Nanobody design against a bacterial clan AA aspartic protease

Target sequence: MELQGRMDENGQMWLTVTVRGMRGETTIEAMVDSGFTWALALPISIAVPLGLELVDFRPAELADGTIRHFFAFAVTVVIGDREFPTVCLVTEAGTPLLGTLFMQSLGATLTARFAENAVTLSVPDA

Starting nanobody, numbered sequentially along the chain: QVQLVESGGGLVQAGGSLRLSCAASGSSLSILLAGWYRQAPGKQRELVAAIFSSGTAQYADSVKGRFTLSRDNAKNTVYLQMNSLKPEDTAVYYCNVKIDGGYWGQGTQVTVSS

Backbone model:
């Protein structure tokens, strides 16, 4: 399975995914952030209408090595006809992020072709 | 460092049962999300069941009512009870756990003979 993304003028990589909560789903554009070690971050304006279930409060290490406690919410990421249950942080504001935990969970290969401004996410199958 | 130990696979006749287990060691944090995925020859790896630290579980439609996912937080272990097995359940079953990172098991073969 393969998902086409985009590369912006600053070389940032973006993927379009559908996220589903208990009350609904929405399609978002999320920035791929290899320094984000969780799966998904959503700003509150996107997260609240979805009706996400709180599932944990636990420590996580930030990129600078500091440890902060975060609320984790259950969410499902939908790509094509495939569903991927995962966890989400909710942020006050900002850009939705896809992190390394998401990529690891899928066994995904992220390919960036900077000369072509192209990004693909492939999830290997048989 | 986190290590996963999977067990419980094997050969079983249709209508039979197996119980898979996946034990995580090497972290003081409990499992945040655990799931079982399966891959039959020539097929994509698909979600079978997932359970969050809250106890909330989700199941693929093809296994609802037959498979039960449970967890033992004291042992950092997740169990998949597979009942009323069918030949189409034949696959390699992979445990995936999220603790402080994401970890995959080596896979265990489940073969259901007709």
């Amino acid at each position: 399975m393969e998902l086409q993304g985009r590369m912006d003028e600053n070389g940032q990589m973006w993927l379009t995914v559908t996220v589903r909560g208990m009350r609904g789903e929405t399609t978002i554009e999320a920035m791929v952030d290899s320094g984000f070690t969780w799966a998904l971050a959503l700003p509150i304006s996107i997260a609240v209408p979805l009706g996400l279930e709180l599932v944990d409060f636990r420590p996580a290490e930030l990129a600078d090595g500091t440890i902060r406690h975060f609320f984790a919410f259950a969410v499902t990421v939908v790509i094509g006809d495939r569903e991927f249950p995962t966890v989400c942080l909710v942020t006050e504001a900002g850009t939705p992020l896809l992190g390394t935990l998401f990529m690891q969970s899928l066994g995904a290969t992220l390919t960036a072709r900077f000369a072509e401004n192209a990004v693909t996410l492939s999830v290997p199958d048989a | 460092q986190v290590q996963l130990v999977e067990s419980g696979g094997g050969l079983v006749q249709a209508g039979g049962s197996l119980r898979l287990s996946c034990a995580a060691s090497g972290s003081s944090l409990s499992i945040l999300l655990a799931g079982w995925y399966r891959q039959a020859p020539g097929k994509q790896r698909e979600l079978v069941a997932a359970i969050f630290s809250s106890g909330t579980a989700q199941y693929a439609d093809s296994v609802k009512g037959r498979f039960t996912l449970s967890r033992d937080n004291a042992k950092n272990t997740v169990y998949l009870q597979m009942n009323s097995l069918k030949p189409e359940d034949t696959a390699v079953y992979y445990c995936n756990v999220k603790i402080d990172g994401g970890y995959w098991g080596q896979g265990t073969q489940v073969t259901v003979s007709s």

Every structure and effect described here is a computed prediction, and none comes from a binding measurement.

Variant 1. S53D, in CDR2, is expected to give a weaker binder. The parent's Ser53 hydrogen-bonds to the target's Asp56 and to the backbone of its Val55, whereas the variant has no reliable docked position. A likely reason is that aspartate cannot donate a hydrogen bond as serine does, and brings a negative charge up to Asp56.

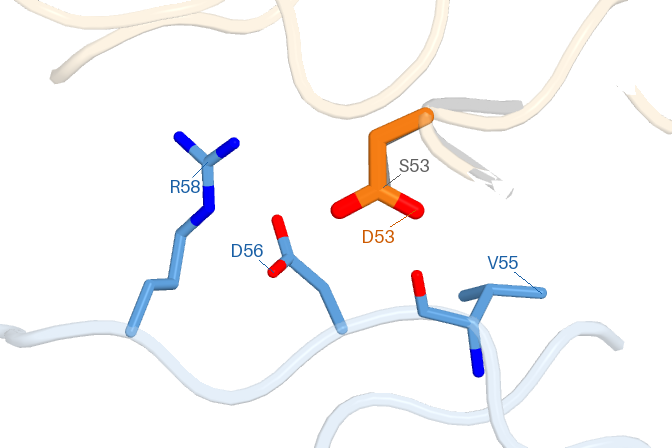
S53D overlaid on the parent's pose near Val55, Asp56 and Arg58, with the old side chain gray, the new one orange and target residues blue. Each close-up shows one of several predicted models, with close polar atoms joined by dashes; some don't hold up in repeat predictions, and the text doesn't count them.

Variant 2. Combining F52L in CDR2 with I99T in CDR3 lowers the predicted affinity. Phe52 rests on the target's Val55, Ala74 and Val87, a hydrophobic patch on its strands, while Ile99 only grazes the target's Arg58. The binding mode becomes uncertain, and this pair alone cannot show which replacement is responsible.

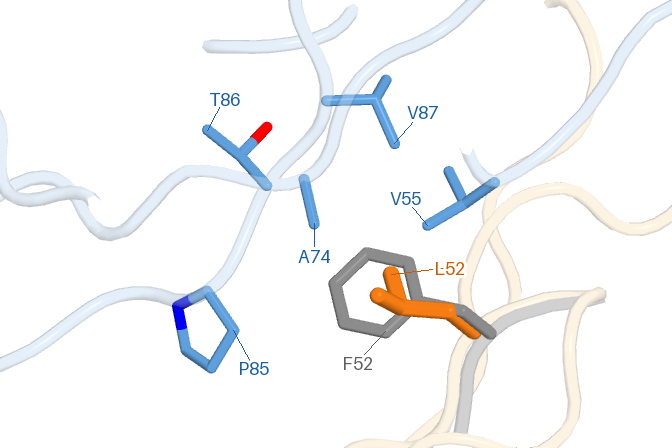
F52L beside target Val55, Ala74, Pro85, Thr86 and Val87.

Variant 3. With F52L alone, the design is again expected to be a weaker binder, so this replacement does harm without I99T. No dependable pose remains. Leucine is hydrophobic, but it probably cannot cover the target's Val55, Ala74 and Val87 as a broad, flat ring does.

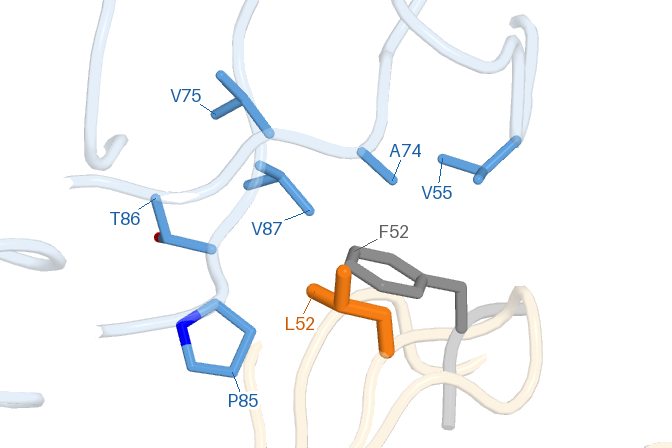
F52L with target Val55, Ala74, Val75 and Pro85 to Val87.

Variant 4. S54L, in CDR2, weakens predicted binding. Ser54 lies against the target's Val55, and with leucine there the complex is no longer modelled with confidence. Although valine seems a natural partner for leucine, the site is flanked by the target's acidic Glu53 and Asp56 and may suit a small polar residue better.

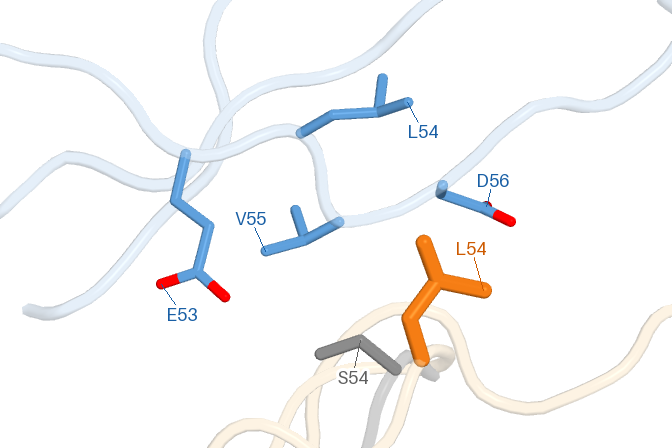
S54L next to the target stretch from Glu53 to Asp56.

Variant 5. I99M leaves the expected affinity about the same. Methionine, like isoleucine, only brushes the target's Arg58, so this exchange of hydrophobic side chains in CDR3 adds no real contact. The parent keeps Ile99.

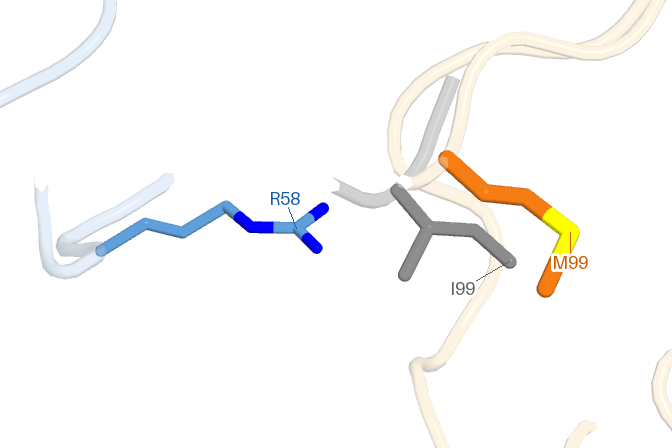
I99M near target Arg58.

Variant 6. The CDR3 pair G101L and G102T is expected to make a weaker binder. In the parent, Gly101 just reaches the target's Leu101 and Gln104, and the backbone of Gly102 hydrogen-bonds to that glutamine. The variant cannot be placed reliably. Losing both glycines may restrict the loop's shape, but the two effects cannot be separated.

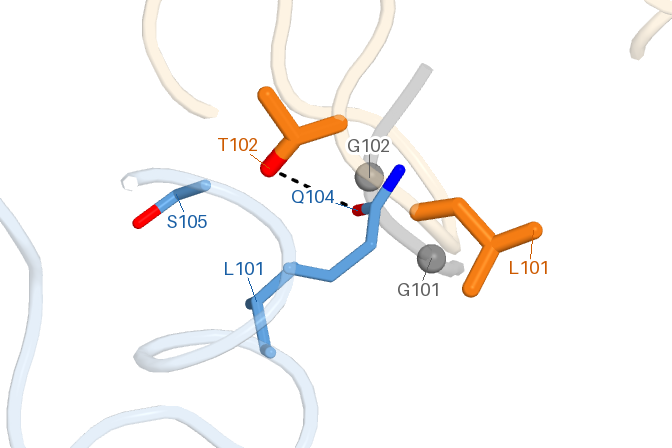
G101L and G102T with target Leu101, Gln104 and Ser105.

Variant 7. I31W, in CDR1, reduces predicted affinity. Ile31 has only a marginal contact with the target's Arg58, yet tryptophan leaves the docking uncertain. The contacts do not explain the loss.

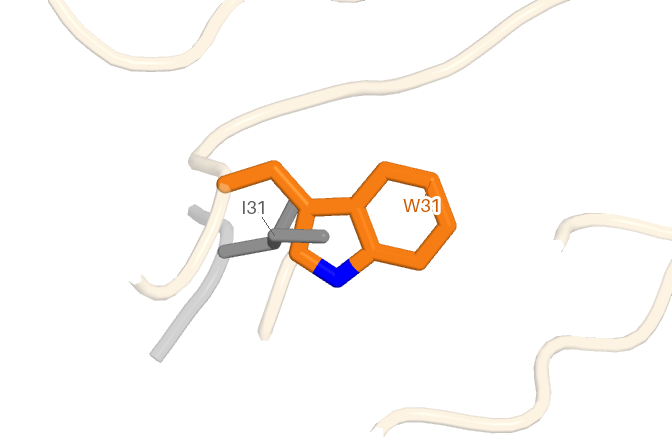
I31W, with no target residue close enough to be drawn.

Variant 8. L29I in CDR1 together with F52L is expected to bind more weakly. Leu29 scarcely meets the target's Arg58, while Phe52 covers the hydrophobic patch. The variant has no trustworthy pose, as with F52L alone, so all that can be said of Ile29 is that it does not compensate.

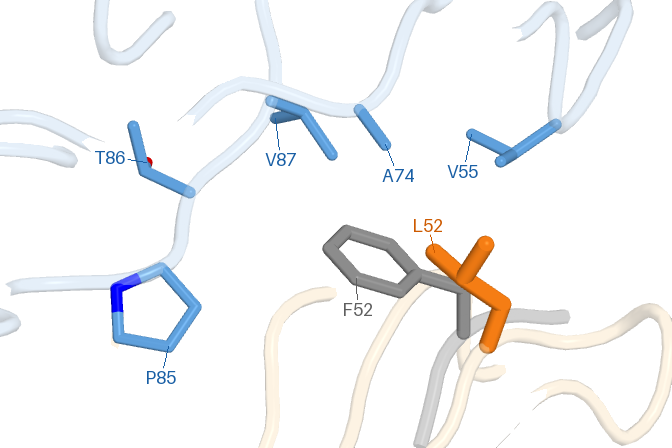
F52L overlaid on the parent's pose, with target Val55, Ala74 and Pro85 to Val87.

Variant 9. The CDR1 replacements S30G and I31S give a weaker predicted binder. Ser30 hydrogen-bonds to the target's Arg58 through both backbone and side chain, and Ile31 touches it lightly. No convincing complex emerges. Trimming two neighbors may loosen the loop that presents the backbone to the arginine, though neither can be singled out.

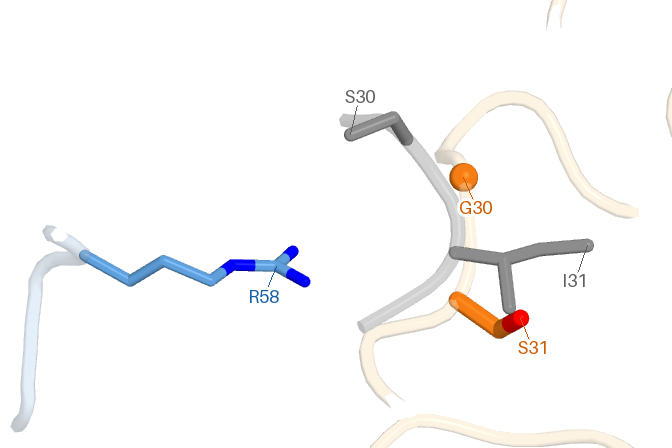
S30G and I31S beside target Arg58.

Variant 10. With Q58H in CDR2, binding is expected to weaken. The nanobody's Gln58 sits at the edge of contact with the target's Thr76 and Pro85, and the histidine variant has no well-defined pose. Such light contacts leave the cause open, although a rigid ring may lack the amide's reach and flexibility.

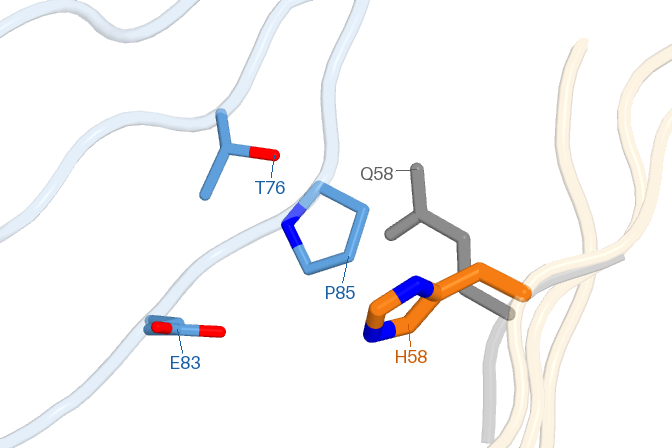
Q58H near target Thr76, Glu83 and Pro85.

Variant 11. Pairing F52S with G101T also yields a weaker expected binder. Serine removes the ring that covers the target's Val55, Ala74 and Val87, while threonine replaces a glycine lying near its Leu101 and Gln104. The pose becomes unreliable. Given F52L, the missing ring is a plausible cause, but Thr101 may contribute.

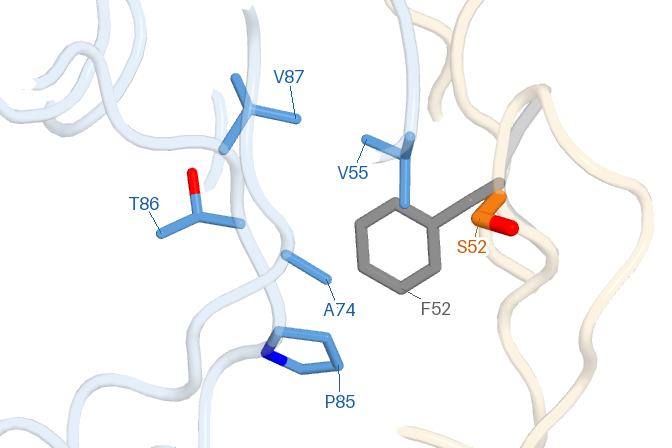
F52S overlaid on the parent's pose, facing target Val55, Ala74 and Pro85 to Val87.

Variant 12. F52M is predicted to bind less well than the parent. Methionine is long and nonpolar, yet it gives no dependable replacement for the ring's packing on the target's Val55, Ala74 and Val87. Together with leucine, it suggests that this patch needs an aromatic shape as well as hydrophobicity.

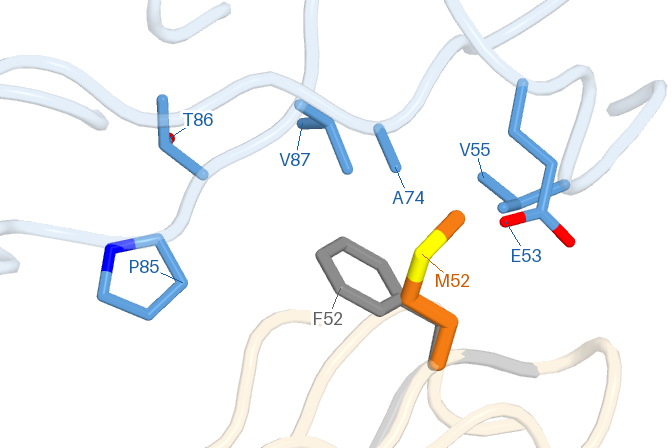
F52M overlaid on the parent's pose, with target Glu53, Val55, Ala74 and Pro85 to Val87.

Variant 13. K98T, in CDR3, is expected to make a stronger binder, and this design becomes the parent. Lys98 lies against the target's helical residues Leu101 and Ser105, whereas threonine only skims Leu101. Reduced contact does not itself explain a gain. Possibly the short, neutral side chain avoids the cost of confining a flexible, charged lysine beside a leucine.

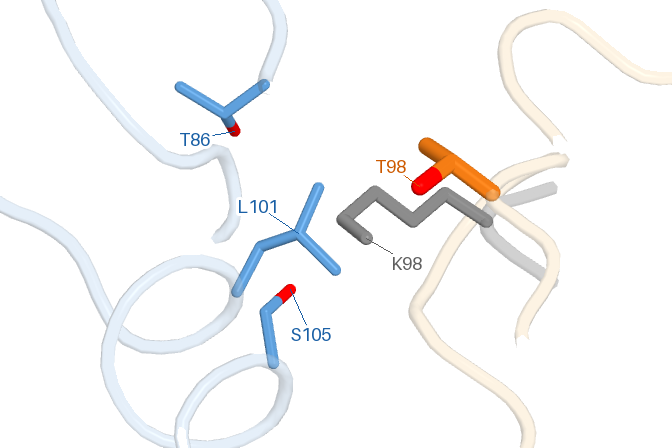
K98T with target Thr86, Leu101 and Ser105.

Variant 14. Adding N96Q in CDR3 raises the predicted affinity further, and the replacement is carried forward. Asn96 has no persistent target contact, while glutamine, one carbon longer, just reaches the target's Ser105. Elsewhere, the nanobody's Gln58 now settles against the target's Pro85. The benefit may come from a small shift in overall fit as much as from the new contact.

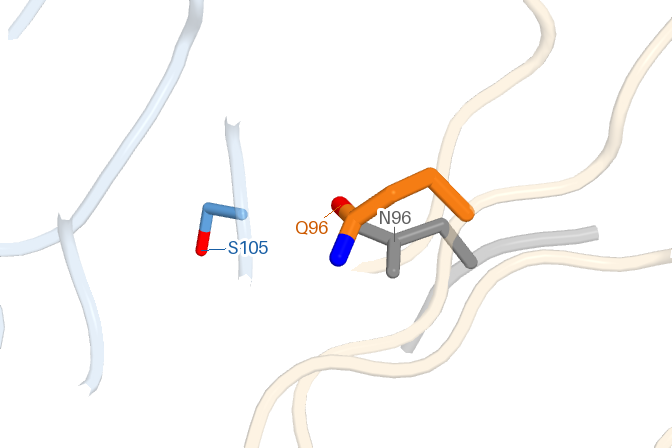
N96Q near target Ser105.

Variant 15. Q58E with the reversal Q96N is expected to be a far weaker binder. Gln58's packing on the target's Pro85 dwindles to glancing contacts between Glu58 and the target's Thr76 and Pro85, while residue 96 stays barely in reach of the target's Ser105. The reversal gives up the previous gain, but the size of the drop suggests that glutamate hurts too, perhaps through repulsion from the target's Glu83.

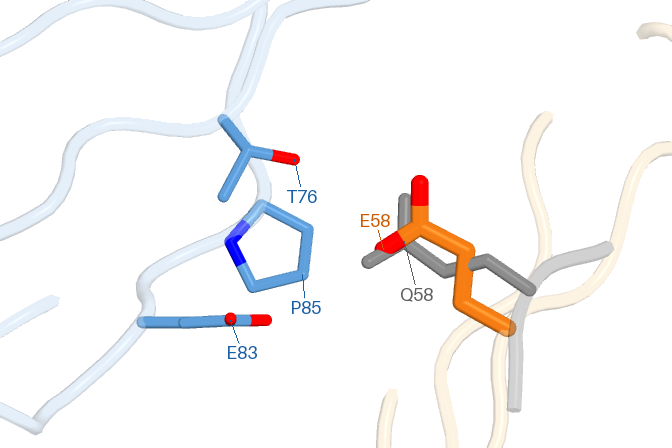
Q58E near target Thr76, Glu83 and Pro85.

Variant 16. F52W and G102T together give a stronger predicted binder, and both enter the parent. Trp52 keeps the packing on the target's Val55 and Ala74, trades Val87 for Pro85, and hydrogen-bonds to the backbone of Thr86, which the indole NH allows and phenylalanine cannot do. Thr102 rests on the target's Ser105 in place of glycine's backbone bond to Gln104. The nanobody's Gln58 exchanges its packing on Pro85 for hydrogen bonds to the target's Thr76 and Glu83, and Gln96 bonds to the backbone of Ser105. Framework Trp104 loses its contacts with the target's Gln104 and Ser105. The gain belongs to the pair, since neither replacement is tried alone.

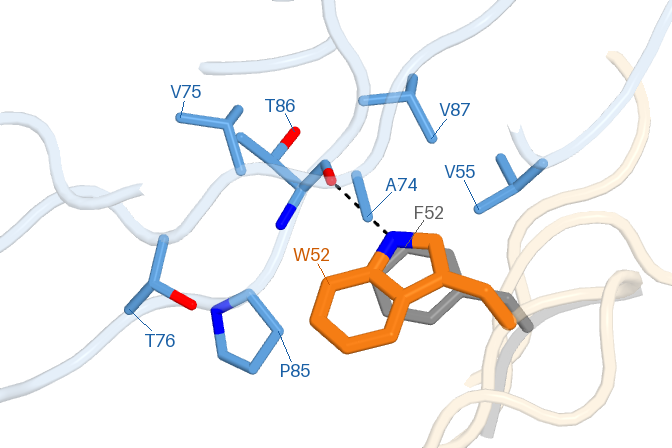
F52W with target Val55, Ala74 to Thr76 and Pro85 to Val87.

Variant 17. With L29S and the reversal W52F, the design is expected to be a weaker binder. Leu29 packs against the target's Pro59 in this parent, but serine merely grazes Arg58. Phe52 still covers the hydrophobic patch, yet lacks the hydrogen bond to the target's Thr86 backbone. Either loss could matter, and the parent stays as it is.

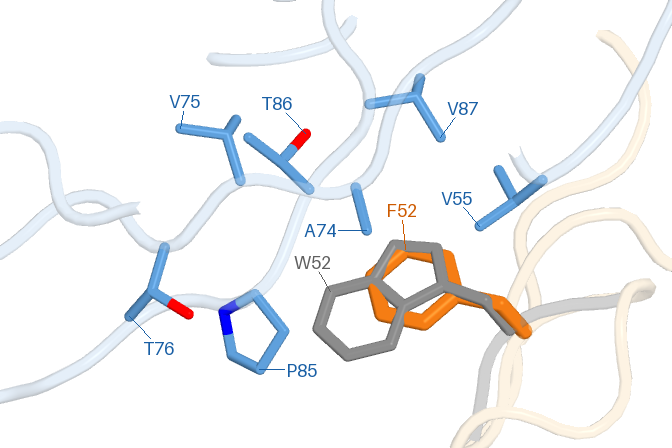
W52F with target Val55, Ala74 to Thr76 and Pro85 to Val87.

Variant 18. S30A leaves predicted binding essentially unchanged and is not kept. In this parent, Ser30 bonds to the target's Arg58 only through its backbone, and alanine does the same, so the hydroxyl appears dispensable. The nanobody's Ser53 also loses its hydrogen bond to the target's Asp56, at no evident net cost.

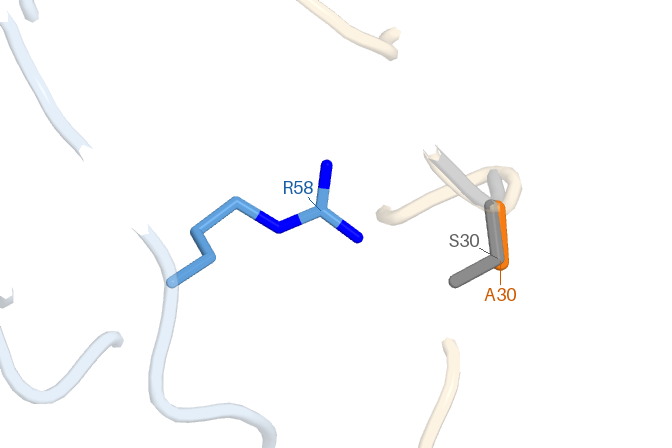
S30A beside target Arg58.

The best design is variant 16, which carries F52W, N96Q, K98T and G102T. It is expected to be a far stronger binder than the starting nanobody, and its interface is modelled with confidence.

Final sequence: QVQLVESGGGLVQAGGSLRLSCAASGSSLSILLAGWYRQAPGKQRELVAAIWSSGTAQYADSVKGRFTLSRDNAKNTVYLQMNSLKPEDTAVYYCQVTIDGTYWGQGTQVTVSS

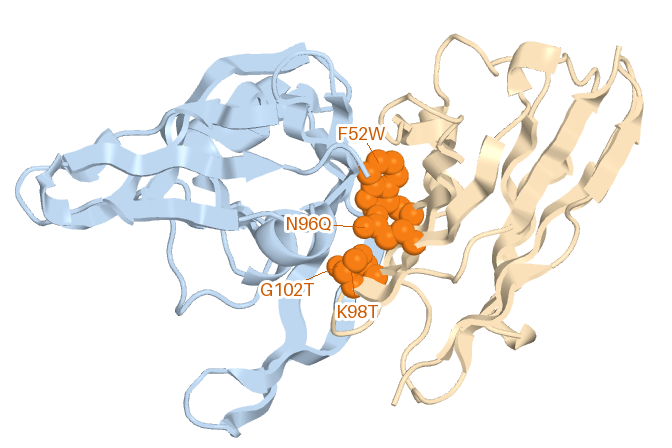
The final complex, with the target pale blue, the nanobody pale orange and the side chains that differ from the start as orange spheres.

The predictions favor a binder that covers the target's hydrophobic strand surface at Val55, Ala74, Pro85 and Val87. Nanobody position 52 is central and prefers an aromatic ring, with tryptophan in the best design also bonding to the target's Thr86 backbone. The nanobody's Leu32, Leu33, Leu47 and Ala50 complete this nonpolar face, and Leu29 meets the target's Pro59.

Around that core, the models favor neutral polar residues: Ser53, Ser54 and Thr56 along the target's Glu53 to Asp56, and Gln58 toward its Thr76 and Glu83. Position 30 supplies a backbone bond to the target's Arg58 with either serine or alanine. At the target's Leu101 and Ser105, the preferred CDR3 has Gln96, Thr98 and Thr102. Framework residues Gln39, Gln44 and Arg45 add contacts with the target's Arg82, Asp125 and Ala126, though their importance is untested.

The predictions argue against nonaromatic residues at nanobody position 52, acidic ones at 53 and probably 58, histidine at 58, leucine at 54 and tryptophan at 31. Both variants that replace Gly101 fare worse, but each carries a second replacement, so keeping that glycine is only a precaution.